# Designing a minibinder for an SGNH hydrolase-type esterase

Our target is the SGNH hydrolase-type esterase domain-containing protein from Mizuhopecten yessoensis.

Target sequence: MRAGSIPKHLLVDLTAYNPDIVVIQLGGNDIAATSSPNDIFQTLLKLQTDLQTAGIREVYFIKIVPRGNFDKSPGLTATSFNKQRNKINRLMKTRLNYIKLRVKFQQDYDCDLVHFNNSGLLTRFLSLRRPFFRC

Starting binder: MSLDELIDMALLEAKRAASKSSVKFHSGDVSVFKLSSRRLRIEMPGYKVIAFFYRDEDGELNIILVIKRR

In silico complex, binder last:
Amino acid sequence: MRAGSIPKHLLVDLTAYNPDIVVIQLGGNDIAATSSPNDIFQTLLKLQTDLQTAGIREVYFIKIVPRGNFDKSPGLTATSFNKQRNKINRLMKTRLNYIKLRVKFQQDYDCDLVHFNNSGLLTRFLSLRRPFFRC
Amino acid sequence: MSLDELIDMALLEAKRAASKSSVKFHSGDVSVFKLSSRRLRIEMPGYKVIAFFYRDEDGELNIILVIKRR
Repeated sequence: MRAGSIPKHLLVDLTAYNPDIVVIQLGGNDIAATSSPNDIFQTLLKLQTDLQTAGIREVYFIKIVPRGNFDKSPGLTATSFNKQRNKINRLMKTRLNYIKLRVKFQQDYDCDLVHFNNSGLLTRFLSLRRPFFRC
Repeated sequence: MSLDELIDMALLEAKRAASKSSVKFHSGDVSVFKLSSRRLRIEMPGYKVIAFFYRDEDGELNIILVIKRR
């Protein structure tokens, strides 16, 4: 889903839950061979403003993660993708409420380098949850 | 629990639930309800989370979490 294409009914649905926090993972699909990192960032900033206007005070954006497959993105390479990704992530870190995922590229992704793998990540987080529960 | 840890756990539960049909399941103090093919409710100590997720044409996972402290 691209950041500029979030359906209006989804925004209405989000606010109907009366959330304290909204966390958004978007922007990676907006990166193309000819796209502008600044324009993509401005789209994310507008989304934050729209959600805040709808009554959501805390909006966070997840770091755009690397990817290893560009077959469906004409003219886009790992180098050009990461150049734009790094610039957008720097703008998010300095200008937005930014969250770095703890998921590691390749180590936590399956063979398509886009999806999380199932077993290693699940086991690690299940182990961590038990100690927090006893507080 | 930090917000980063909460998000990682919610993503993990979302991935686990994607392999299941409409179910309720538990893992320790976490309860997961699959509300639809693209929406989960995840209840943890101190938090209620709704995860909206979508796989695009390239197979990338996009997610929006709405979180309520309780």

Every structure and every change in binding we discuss is computed, not measured.

## 1. I67L+R69G

We begin on the binder's fifth strand. Ile67 pairs its backbone with target Asp20 and Ile21 and rests against the latter. Binder Arg69 makes a backbone hydrogen bond to target Asp20 and a salt bridge to Glu58.

Modeling suggests that this mutant loosens binding, so the start remains our working design. No reliable pose emerges. Glycine cannot keep the salt bridge and makes strands floppy, which may contribute.

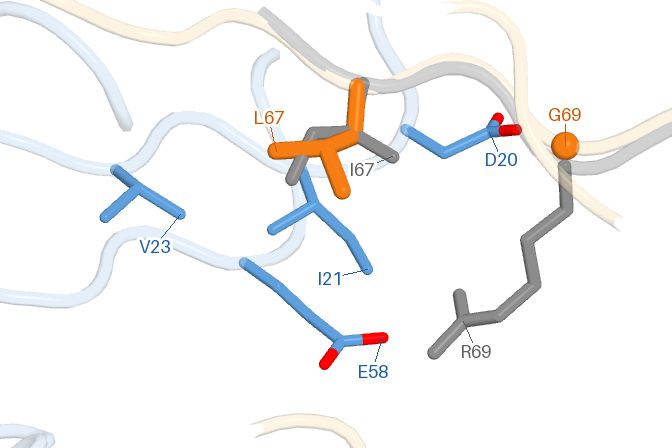
I67L+R69G, with old side chains gray, new ones orange, and target Asp20, Ile21, Val23 and Glu58 blue. The close-ups each come from a single predicted structure, whose polar contacts are dashed; the text follows the consensus of the predictions, so the two can differ.

## 2. I67L

Now take I67L alone, changing just the side chain that lies on target Ile21.

Set against the working design, its predicted binding is far inferior, again without a trustworthy pose. Isoleucine branches right beside the backbone, which suits a strand, and moving that branch outward may unsettle the pairing. Why the double mutant suffers less is unexplained.

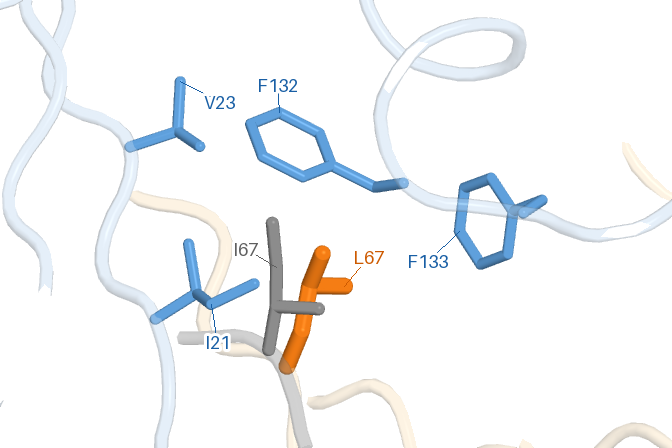
I67L with target Ile21, Val23, Phe132 and Phe133.

## 3. M9I

Let's move to the binder's helix, where Met9 has no lasting contact with the target.

M9I is likely an improvement, and it becomes the working design. Ile9 only grazes target Leu126, but the binder shifts, bringing its Leu12 against target Phe105 and its Asp56 against target Asn29. The benefit may come from this reseating.

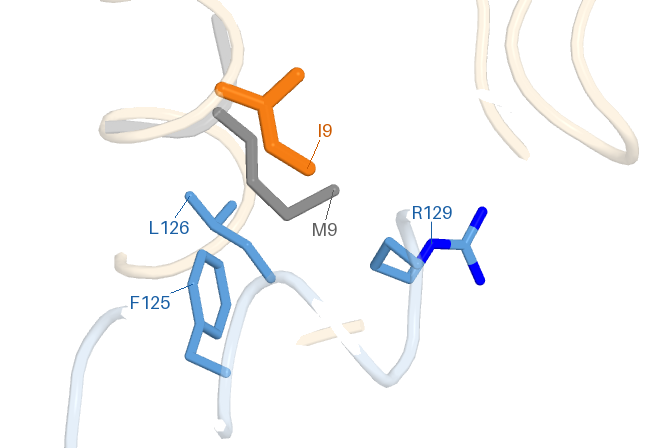
M9I with target Phe125, Leu126 and Arg129.

## 4. K20E

K20E reverses the charge of binder Lys20, a loop residue with no regular partner on the target.

Under this mutation, the interface is expected to become neither stronger nor weaker, and we keep lysine. Glu20 finds no partner either, which probably explains the indifference.

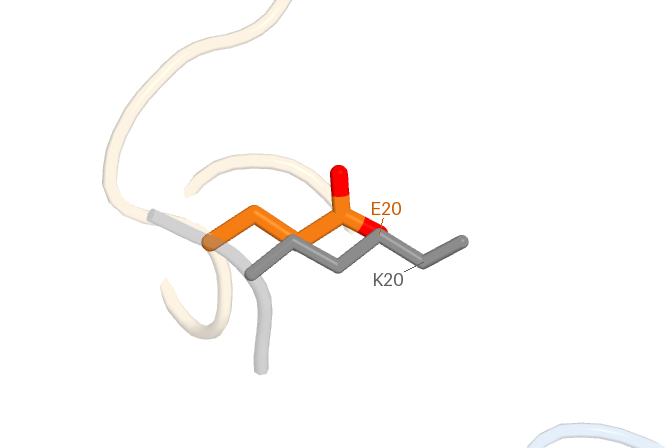
K20E, with no target residue near enough to draw.

## 5. L11I+E57T

In the helix, binder Leu11 sits against target Ile62 and Phe105. In a loop, binder Glu57 hydrogen-bonds through its backbone to target Lys72.

The modeled complex suggests that mutating both loosens binding. Ile11 keeps target Ile62 but loses Phe105, as does binder Leu12, and Thr57 lets go of the target. Leucine's shape may reach that aromatic ring better, though either mutation could be responsible.

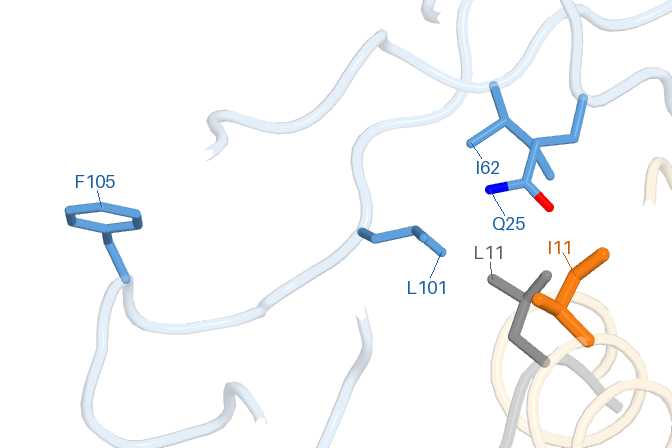
L11I with target Gln25, Ile62, Leu101 and Phe105.

## 6. I63Y+L65M

Back on the fifth strand, binder Ile63 pairs its backbone with target Gln25, while binder Leu65 both pairs with and leans on target Val23.

Compared with the working design, this mutant's computed binding is far inferior. The binder cannot be placed with confidence. Perhaps the paired strands leave little room for a ring or a longer chain.

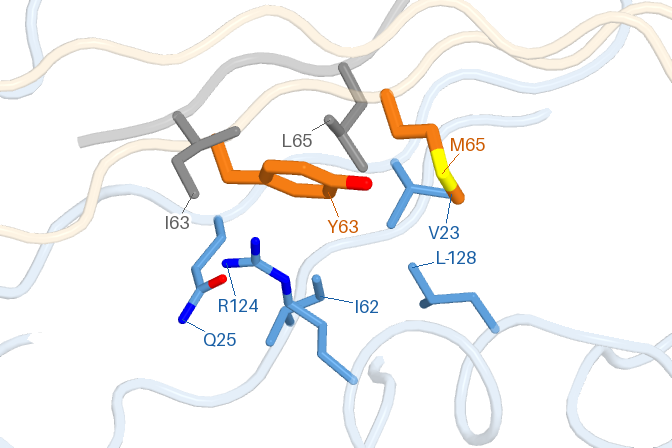
I63Y+L65M with target Val23, Gln25, Ile62, Arg124 and Leu128.

## 7. L3W+L12Y

Here two of the binder's helix leucines become aromatic. Leu3 touches target Ile21 and Tyr60, and Leu12 touches target Val103, Phe105 and Tyr109.

The pair is likely a setback. Trp3 now meets target Ile21 and Ile99, while Tyr12 leaves its patch for target Leu122. Binder Arg39 also loses its hydrogen bond to target Tyr17. Added bulk may displace the helix, but we cannot say which ring does it.

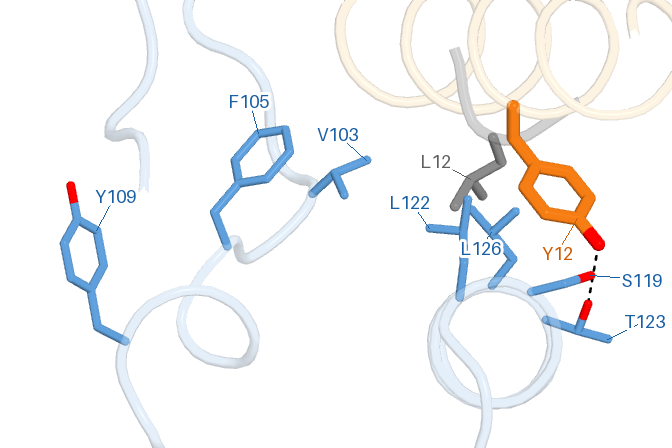
L12Y with target Val103, Phe105, Tyr109 and Leu122.

## 8. N62M

Binder Asn62 lies against target Leu26. N62M makes it longer and nonpolar.

Under this mutation, the interface is predicted to become much weaker. Met62 keeps target Leu26 and adds Met1, but binder Asp56 loses its packing with target Asn29, and binder Arg39 its bond to target Tyr17. A small polar residue apparently fits here with less disturbance.

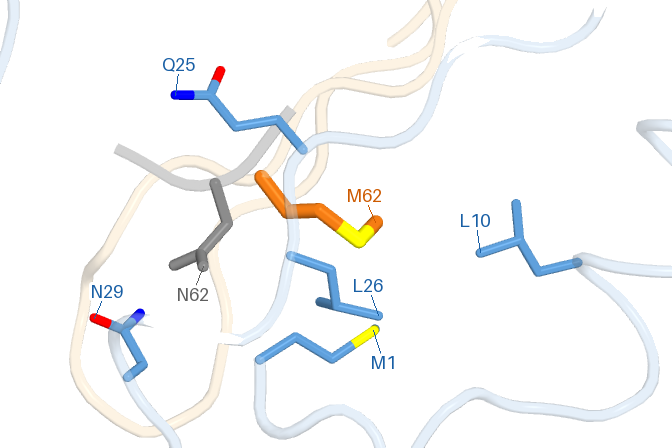
N62M with target Met1, Leu26 and Asn29.

## 9. L12N

L12N puts a polar amide where binder Leu12 meets target Val103, Phe105 and Tyr109.

The model points to looser binding than in the working design. Asn12 moves to target Leu121, and binder Asp8 trades target Val103 for Leu128 and a salt bridge with Arg124. Asparagine is presumably a poor match for the hydrophobic patch that leucine covered.

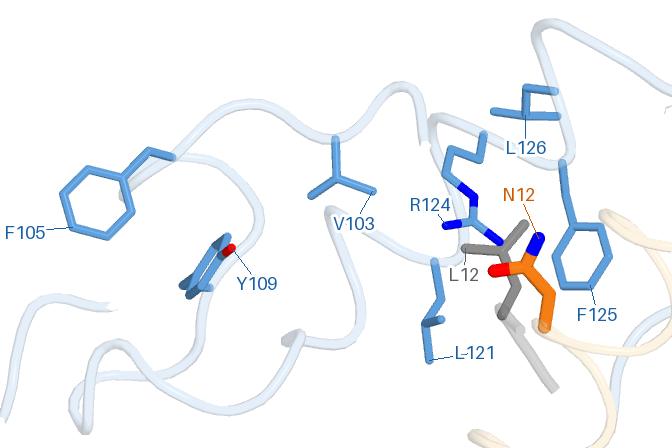
L12N with target Val103, Phe105, Tyr109 and Leu121.

## 10. R16F+I50W

This mutant introduces rings at binder Arg16, which touches target Val114, and binder Ile50, which touches target Tyr17.

Against the working design, its predicted binding proves far inferior. Phe16 has no stable partner, Trp50 stays on target Tyr17, and the helix loses contacts with target Ile21, Val23 and Val103. Either mutation might be tipping the binder out of its seat.

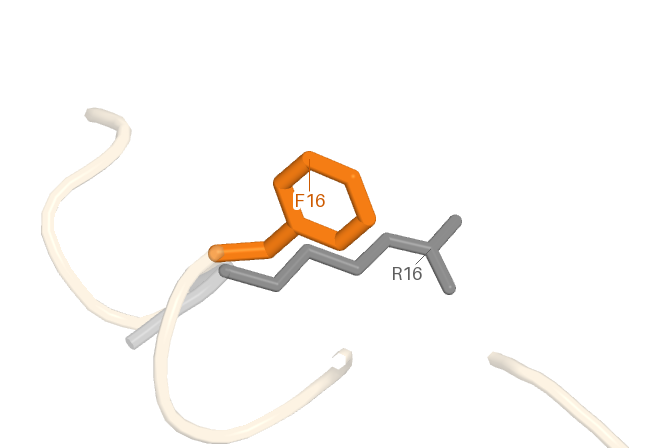
R16F, with the old binder overlaid on the new pose and no target residue close enough to draw.

## 11. F52I+D56K

On the fourth strand, binder Phe52 nestles among target Leu10, Leu14 and Tyr17, and binder Asp56 hydrogen-bonds to target Asn29.

Replacing both is likely a major setback. Ile52 only brushes the two leucines, and Lys56 gives up target Asn29 for a faint contact with His115. Isoleucine probably underfills the ring's space, and lysine cannot accept hydrogen bonds as aspartate does. Their shares of the loss are unknown.

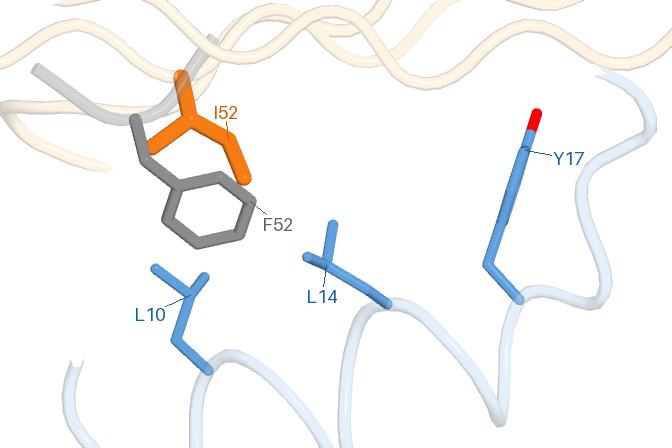
F52I with target Leu10, Leu14 and Tyr17.

## 12. D29S+L65Y

Binder Asp29, in a loop, just reaches target Arg129. Binder Leu65, you'll recall, pairs with target Val23.

With these mutations, we expect a much weaker interface, and there is no dependable pose to inspect. Both mutants replacing Leu65 fare badly, hinting that leucine fits closely there, although neither isolates it.

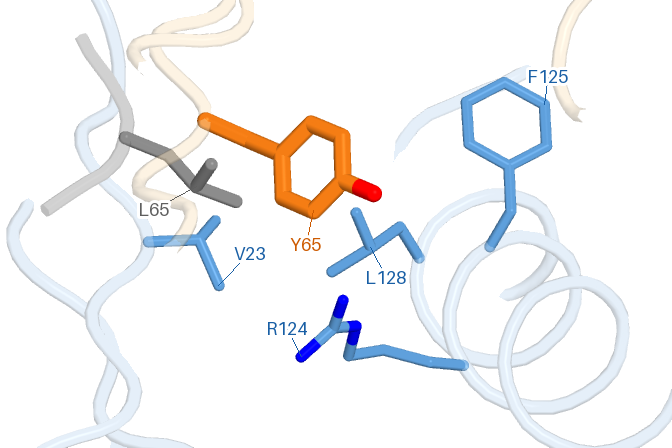
L65Y with target Val23, Arg124, Phe125 and Leu128.

## 13. K68R+R69K

Now two positive binder residues trade places. Lys68 hydrogen-bonds to the backbone of target Asn18, and the backbone of Arg69 bonds to target Asp20.

The modeled complex suggests that the swap loosens binding. Arg68 takes over the bond to target Asp20 and forms a salt bridge with Glu58, leaving Lys69 idle. The strand's end seems to slip, so arginine's placement may matter even at constant charge.

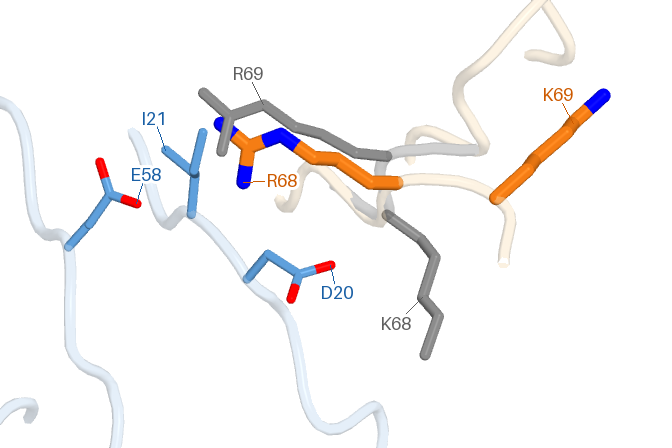
K68R+R69K with target Asp20, Ile21 and Glu58, the old binder overlaid on the new pose.

## 14. F25L+N62F

Binder Phe25, on the first strand, has no persistent target contact, while binder Asn62 rests on target Leu26.

Set beside the working design, this mutant is computed to bind far more weakly. The binder adopts a different pose, with Phe62 pairing to target Gln25, formerly the partner of binder Ile63, and touching target Ile62, Arg124 and Leu128. Together with N62M, this suggests that hydrophobic bulk here misaligns the binder, though F25L may contribute.

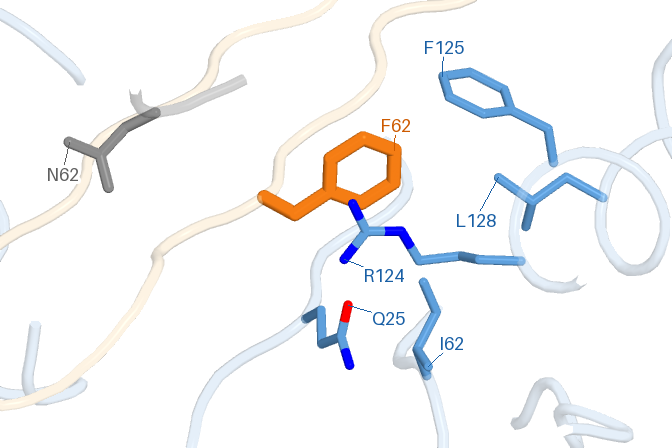
N62F with target Gln25, Ile62, Arg124 and Leu128, the old binder overlaid on the new pose.

## 15. M1E+V66F

The binder's own Met1 has no settled partner. Its Val66 sits among target Leu14, Tyr17 and Pro19.

This mutant is likely a step back. Glu1 stays unengaged, and Phe66 adds target Asp13 and Val22, but the helix loses contacts with target Ile21, Val103 and Phe105. The larger ring may gain local packing at the expense of the overall fit.

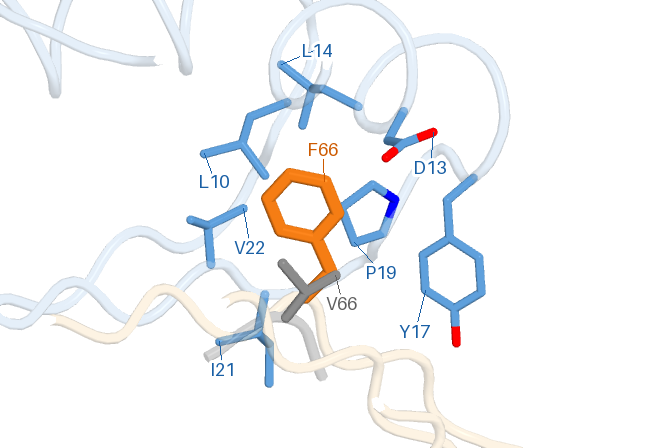
V66F with target Asp13, Leu14, Tyr17, Pro19 and Val22.

## 16. I67M

I67M puts an unbranched side chain where binder Ile67 pairs with target Asp20 and Ile21.

Under it, the modeled interface becomes much weaker. Met67 keeps the local contacts, yet binder Arg39 and Phe52 both lose target Tyr17. As with leucine, the missing branch beside the backbone may be what matters.

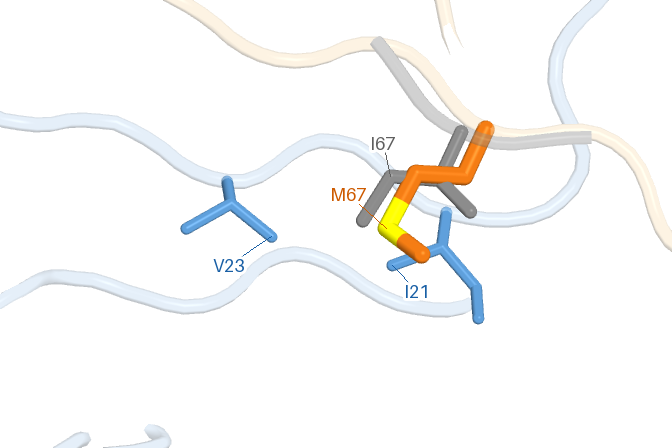
I67M with target Ile21 and Val23.

## 17. L12Y+D58N

Binder Leu12 covers target Val103, Phe105 and Tyr109, and binder Asp58 forms a salt bridge with target Arg67.

The modeled complex suggests that this pair tightens binding, so both mutations enter the working design. Tyr12 skims target Tyr109, Asn58 lightly touches target Asn29, Arg67, Lys72 and Ser73, and binder Asn62 gains a hydrogen bond to the backbone of target Met1. These contacts hardly explain the gain. Since L12Y also appears in a losing mutant, tyrosine cannot simply take the credit.

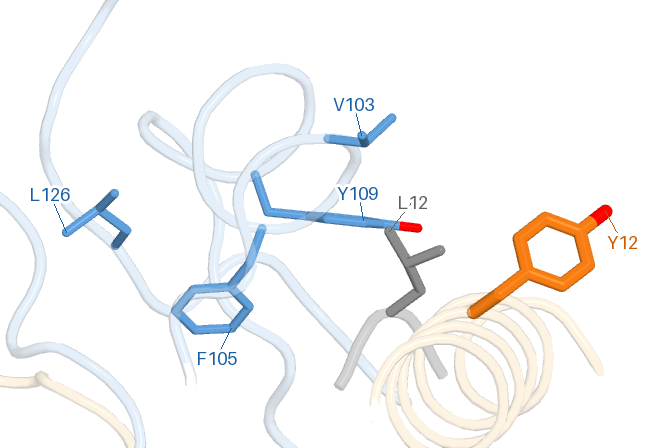
L12Y with target Val103, Phe105, Tyr109 and Leu126.

## 18. D4R+D8E

Consider two aspartates on the binder's helix. Asp4 grazes target Ile99, and Asp8 grazes target Leu101 and Lys104.

D4R+D8E is likely an improvement, and we carry it forward. Arg4 hydrogen-bonds to the backbone of target Lys100 and lies along Leu101 and Arg102. Glu8 forms a salt bridge with target Arg102, bonds to the backbone of Arg102 and Val103, and contacts Leu101, Val103, Phe105 and Phe116. As the pose shifts, binder Ile9, Tyr12 and Glu13 engage target Phe125, Leu113 and Arg129, respectively. Longer side chains probably reach a loop that the aspartates could only brush, though we cannot separate their contributions.

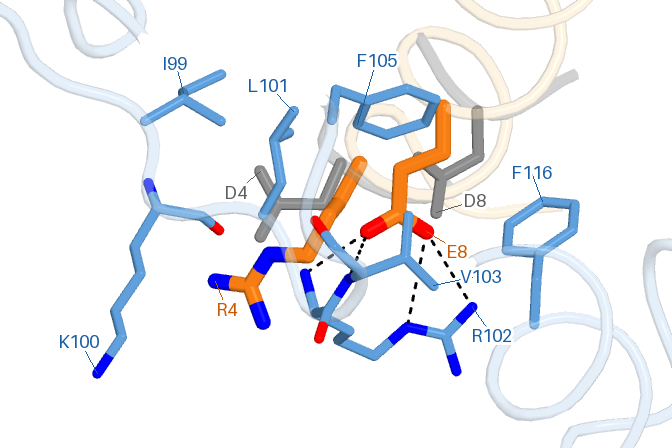
D4R+D8E with target Lys100, Leu101, Arg102, Val103, Phe105 and Phe116.

## What this target asks of a binder

Our best design carries D4R+D8E+M9I+L12Y+D58N. Its interface is confidently modeled, and it is predicted to bind far better than the start.

Final binder: MSLRELIEIALYEAKRAASKSSVKFHSGDVSVFKLSSRRLRIEMPGYKVIAFFYRDENGELNIILVIKRR

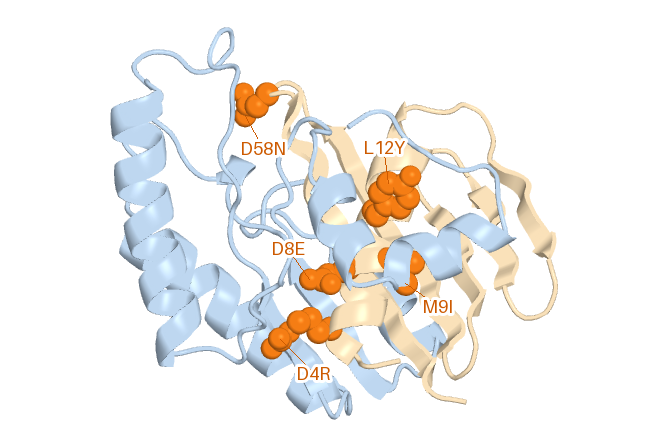
The final complex, with the target pale blue, the binder pale orange, and side chains that differ from the start as orange spheres.

So what do the predictions favor? First, they favor a binder strand paired with the target's backbone from Asp20 to Gln25, with its aliphatic Ile63, Leu65, Val66 and Ile67 preserved. The evidence is clearest for Ile67, where even leucine or methionine is costly. Small, polar Asn62 and the Lys68–Arg69 pair suit the two ends of this binder strand.

Second, they favor keeping the neighboring strand as it is, with binder Ile50 and aromatic Phe52 against the target helix bearing Tyr17, and binder Asp56 bonded to target Asn29. That evidence comes from double mutants.

Third, they favor a binder helix with hydrophobic Ile9 and Leu11, leucine or tyrosine rather than asparagine at 12, and long, charged Arg4 and Glu8 reaching the target loop around Arg102.

Above all, they argue against extra bulk on the binder's contacting strands, where a new local contact can come at the cost of the wider fit.